# Shaping a minibinder against 3-oxoacyl-[acyl-carrier-protein] reductase

We began with a 79-residue minibinder set against a 3-oxoacyl-[acyl-carrier-protein] reductase from Lophotrochozoa. Every structure and effect described here was computed from models of the interface, and none was measured.

Target: MRLTSKVFASLAGRLALVTGSTSGIGLGIAGTLASRGCDVILHGFGDDDVIKQAKAKVESHKVRCHWEDADLCDVSSIDKMAESISRVFPKTPDILVNNAGFQSVSDVTQFSLDTWQKMLTVHLTAPFLLTQRLLPAMVDRGWGRIVNIASVHGLVASPYKAAYVSAKHGVIGLTKVVALETAKTGVTCNAVCPGWVETPIFIQQAEARSREQGISYEEARRQMVSNHATEEPVKVQDIGELVSFLCSPAANQMTGSSIVIDGGWTAR

Starting binder: MKIEDIEYVDISSMTEEEIIKEIEKLKKKHKKKYSQGSYFPNYSSGKYYGVLVVSNSKDIDEKVELLSKKLGKKLYLPY

This is the structural model for those sequences.
Amino acid sequence: MRLTSKVFASLAGRLALVTGSTSGIGLGIAGTLASRGCDVILHGFGDDDVIKQAKAKVESHKVRCHWEDADLCDVSSIDKMAESISRVFPKTPDILVNNAGFQSVSDVTQFSLDTWQKMLTVHLTAPFLLTQRLLPAMVDRGWGRIVNIASVHGLVASPYKAAYVSAKHGVIGLTKVVALETAKTGVTCNAVCPGWVETPIFIQQAEARSREQGISYEEARRQMVSNHATEEPVKVQDIGELVSFLCSPAANQMTGSSIVIDGGWTAR
Amino acid sequence: MKIEDIEYVDISSMTEEEIIKEIEKLKKKHKKKYSQGSYFPNYSSGKYYGVLVVSNSKDIDEKVELLSKKLGKKLYLPY
């Protein structure tokens, strides 16, 4: 059937905001949504070449692409981004993917309060504020998709990751509250909980390990993901497909869920 | 490793388990509390560079910024 995948999963006419989407998981999600006909707002930092390449990937699917560089540590920047989007598009986003984040590790007794606050702001407060700003219009339209990219660390923990684990557990809580408040509106809200993902950063780390230890790339890669029962990292493309599925009509009854894609890490 | 009196460890190729062990070694070595930062690198340069920095919680952000400038690498990127 020549149109089955396009017709089944079409997002033509939808507008997505994907935070942290100039590279890695976020760019993979943006590219997959664009391949289904979705217009995309990219968000994040990068040199001109990085931004140009990210836009080109999205635009190769013959959709509109706009880029924002709001600092998610700054509430006024979030409001300015919402205003900027309104000037470029005739509507606010139908799809919100909260993906922006960073990691800092430290003993809990030495964790910088400033870093703790920044991590909670980027990983938890910014998804809350963006949801608060975008959700009313989704409800008025009778359709919307909010996807929070959490982590296995929204469900389990590791040492030295106090702020990250706290924020990721918190965003799963936010997901459930938003889902319950929107249950009869045509808006769904879900969390995706990846394990290790084979991003360009992950590949670079595995390549460095291979060189330094004199082992094959495949062995270095396997060692990096020893927490995965599969001993394979998650592909960026597969996260994009999962998010795209959550945006489909087949996912209308999926709301408030924490959907694990972690190679079996949290099963044991 | 040390630059400008900032002691650090390059963790760019380490597993999570190895990073945990390295943190424990630094805690023993220094016999005081220390803080560290680890960031995904800026993709504009095409290179990942993650570090553990020996510092107290008051000074860690300043040290990471100085180390980033001296190494010519982004050691912290908010997202």

The binder's first helix lay along the target's loop from S158 to K161, with salt bridges from binder E16, E18 and K27 to target K161, R209 and D107. Just ahead of that helix, binder S13 met the target helix bearing A208 and E212. The binder's second strand ran past target S106 and Q110, and its final residue, Y79, nestled among target F45, L72 and V122.

## 1. S35I

Our first variant, S35I in the binder's second strand, was predicted to bind better. Serine had hydrogen-bonded to the backbone of target Q110, whereas isoleucine used its own backbone to bond to target S106. Isoleucine favors strands, so it may have steadied this stretch. We kept it.

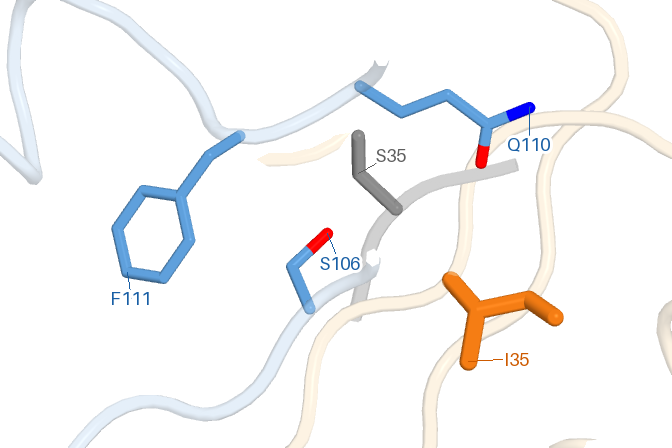
S35I near target S106, Q110 and F111, with the old side chain gray, the new one orange and target residues blue. Here and below, any dashes link polar atoms that lie close in one sampled model; a bond that most other predictions lack is treated as absent in the text.

## 2. S13R

With the loop mutation S13R, the binder was predicted to bind worse. Serine had rested against target A208 and R209 and hydrogen-bonded to R209 and E212. The variant could not be placed reliably, perhaps because a long, positive side chain fitted poorly beside R209.

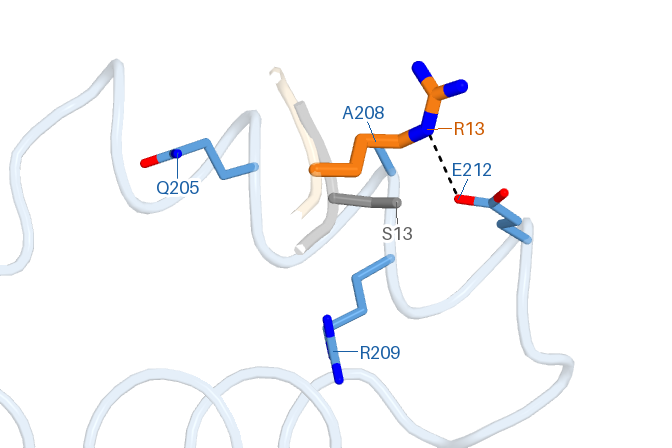
S13R with target Q205, A208, R209 and E212.

## 3. I20E+L77I

I20E+L77I left predicted binding about the same. In the first helix, glutamate leaned on target P159 and Y160 as isoleucine had, while loop position 77 made no lasting contact either way. The binder shifted, trading hydrogen bonds elsewhere, and we set the pair aside.

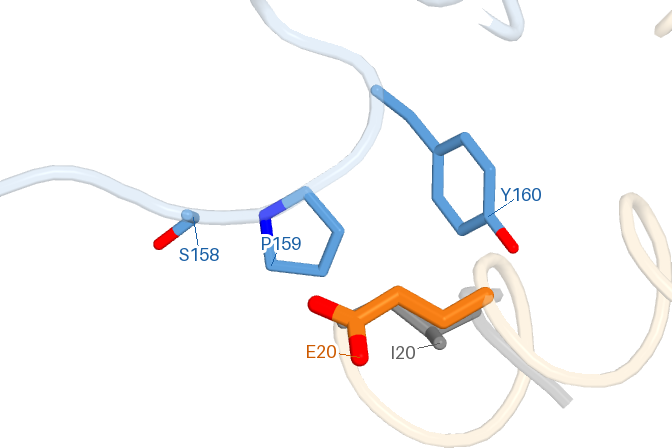
I20E beside target S158, P159 and Y160.

## 4. K63E+L77I

K63E+L77I was expected to help. Position 63, in the second helix, stayed clear of the target before and after, but I77 now reached target F102, a natural partner for a greasy side chain. Binder I35 and Q36 also gained hydrogen bonds along target S106 and Q110. Neither mutation could be credited alone, and both went forward.

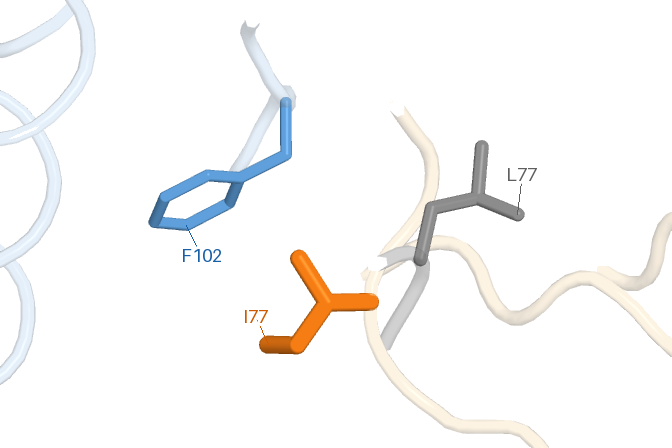
L77I next to target F102.

## 5. E16R+Q36S

E16R+Q36S was predicted to bind far worse. Binder E16, in the first helix, had touched target S158 and W196 and paired with K161, while Q36, in the second strand, had hydrogen-bonded to target S106 and Q110. No dependable placement emerged for the variant. Reversing the charge beside a lysine was a plausible cause, though shortening Q36 may also have mattered.

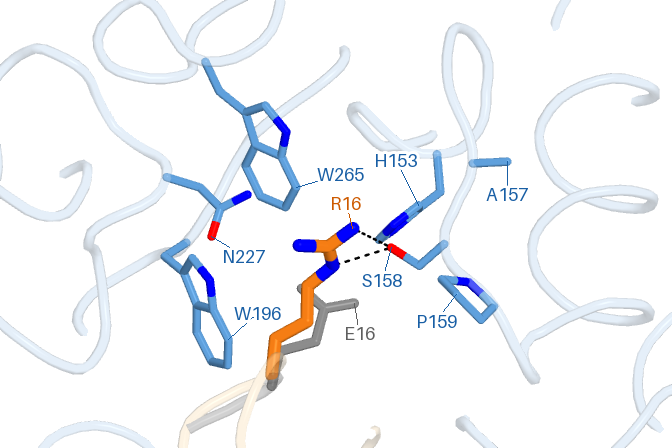
E16R among target residues including S158, P159 and W196.

## 6. Y39N

Y39N, in the second strand, was expected to make little difference. Tyrosine had lain against target Q103, whereas asparagine touched target F102 and hydrogen-bonded to S104. That looked like an even trade, and the best design so far stood.

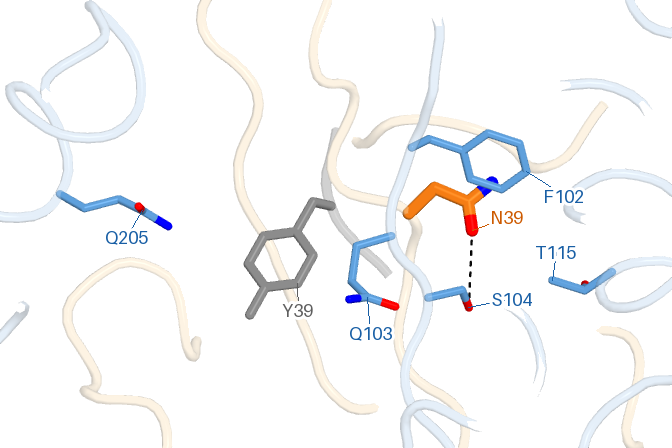
Y39N with target residues including F102, Q103 and S104.

## 7. E18Q

E18Q, in the first helix, was expected to hurt badly. Glutamine still hydrogen-bonded to target R209, but the salt bridge was gone, as was another between binder K74 and target D47. Since the two side chains have nearly the same shape, the negative charge was probably what counted.

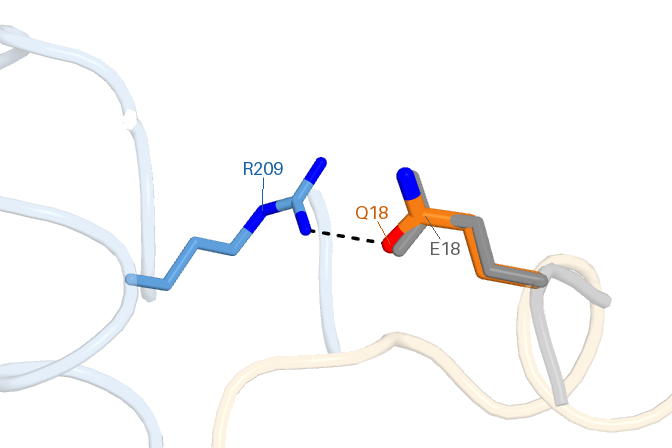
E18Q opposite target R209.

## 8. S13D+D61W

For S13D+D61W, the prediction was far worse binding, and the binder's position became uncertain. Aspartate put a negative charge where serine had bonded to target E212. Tryptophan, in the second helix, removed a like-charge pairing with target D114 but added considerable bulk. Either could have been responsible.

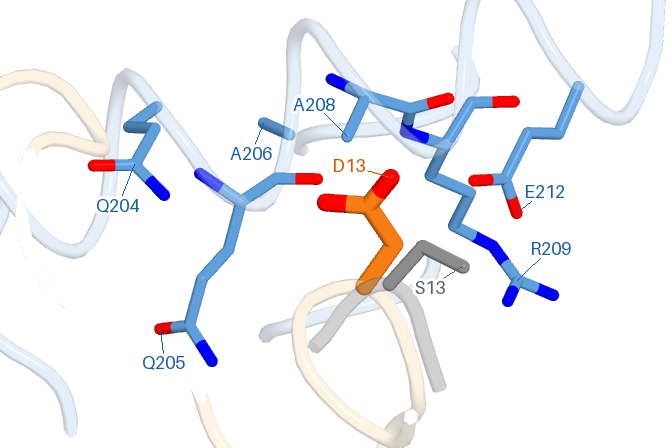
S13D near target A208, R209 and E212, with the variant laid onto the earlier design's pose.

## 9. S12Y

The loop mutation S12Y was predicted to bind about as well as the best design so far. Tyrosine kept the backbone hydrogen bond to target Q205 and settled its ring against Q205 and A208. But the binder moved, and its Y48 lost a bond to target Q204, possibly cancelling the gain. We stayed with serine.

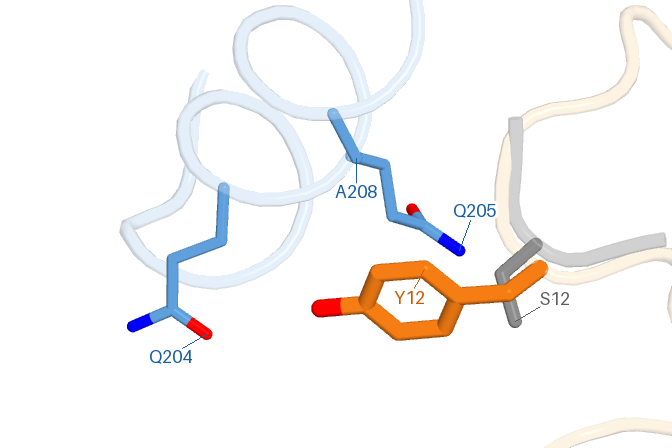
S12Y alongside target Q204, Q205 and A208.

## 10. E16Q+L75P

E16Q+L75P was expected to hurt. Q16 hydrogen-bonded to target S158 and K161 and still touched W196, but could form no salt bridge. Loop position 75 had no persistent contact as leucine or proline. As with E16R, losing the negative charge offered an explanation, although proline may have distorted the binder's tail.

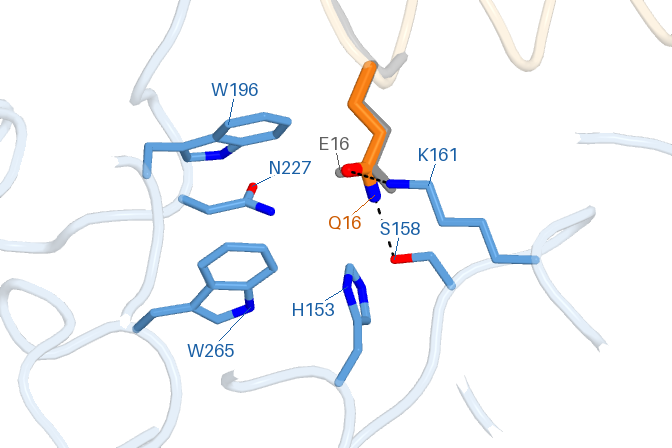
E16Q with target residues including S158, K161 and W196.

## 11. P41F

P41F, in the second strand, was predicted to bind better. Proline had made no regular contact, and phenylalanine only grazed target Q204, which hardly explained the gain. Replacing proline may have eased the strand's geometry, and elsewhere binder Y76 came to rest on target F102. This became the best design so far.

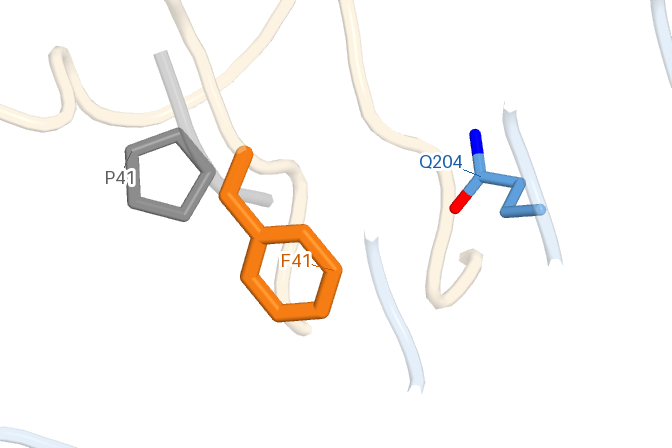
P41F near target Q204.

## 12. P78S+Y79E

At the binder's tail, P78S+Y79E was predicted to bind worse. P78 had sat against target L72, and Y79 had by now only brushed residues such as target F45 and G101. S78 instead hydrogen-bonded to target G101 and touched F102, while E79 reached T199 and I201. Binder Q36 lost its hydrogen bonds, and the polar tail may have suited these largely nonpolar surroundings less well.

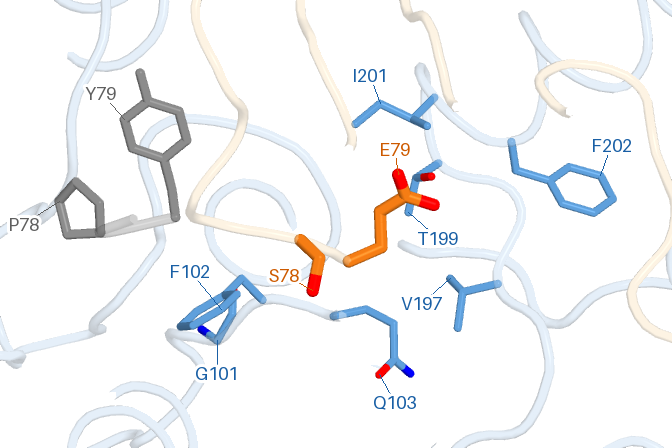
P78S+Y79E near target G101, F102, T199 and I201, with the old binder laid onto the new pose.

## 13. I20E+Y39N

I20E+Y39N was expected to help. E20 preserved isoleucine's contacts with target P159 and Y160, and N39 replaced tyrosine's contact with target Q103 by a hydrogen bond to its backbone. Binder I23 also reached target V105. Both mutations had appeared in neutral variants, so the gain may have depended on their pairing or on changes made since. We kept both.

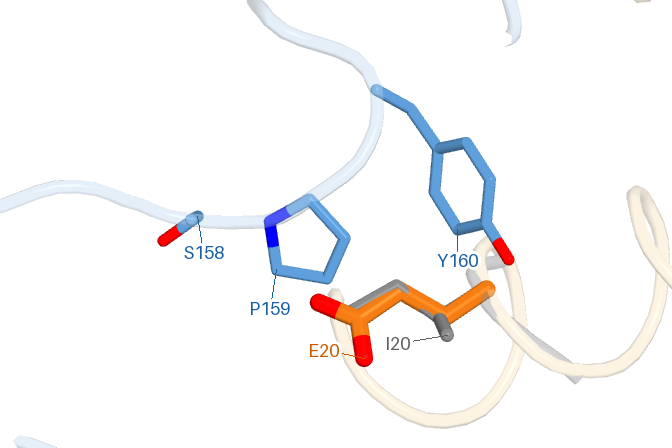
I20E against target S158, P159 and Y160.

## 14. Y76W

The loop mutation Y76W was predicted to bind worse. Tryptophan met target F102 just as tyrosine had, but binder I23, Y43 and P78 lost contact with target V105, V50 and A100, respectively. The larger ring may have nudged the binder away from those partners, and we retained tyrosine.

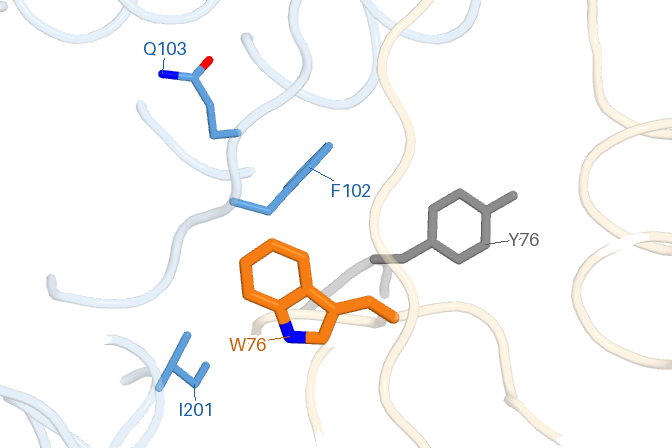
Y76W near target F102, Q103 and I201, with the old binder laid onto the new pose.

## What the target asked of a binder

The best design overall came from variant 13 and carried I20E+S35I+Y39N+P41F+K63E+L77I. It was predicted to bind far better than the start, with a confidently modelled interface.

Final binder: MKIEDIEYVDISSMTEEEIEKEIEKLKKKHKKKYIQGSNFFNYSSGKYYGVLVVSNSKDIDEEVELLSKKLGKKLYIPY

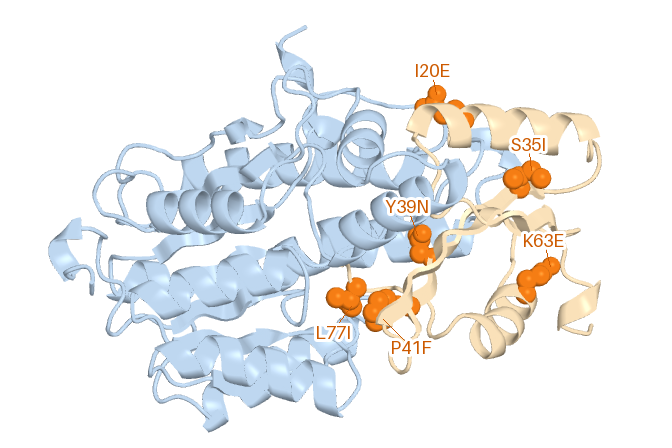
The final complex, with the target pale blue, the binder pale orange and side chains that differ from the start as orange spheres.

The predictions favored a negative charge at binder position 18, facing target R209, and probably at 16, facing K161. They also favored the small, neutral serine at 13, between target R209 and E212. Binder position 20 could meet target P159 and Y160 with either isoleucine or glutamate.

Along the binder's second strand, the models preferred isoleucine at 35 and phenylalanine at 41, with hydrogen bonds from I35, Q36, G37 and N39 following the target from Q103 to Q110. In the tail, they favored keeping tyrosine at 76 against target F102, followed by largely nonpolar residues, although the tail's partners varied between models.

The changes to avoid, by these predictions, were neutralizing E18, putting arginine at 13 and enlarging Y76 to tryptophan. Aspartate at 13, loss of the charge at 16 and a more polar tail were also suspect, though each was seen only in double mutants.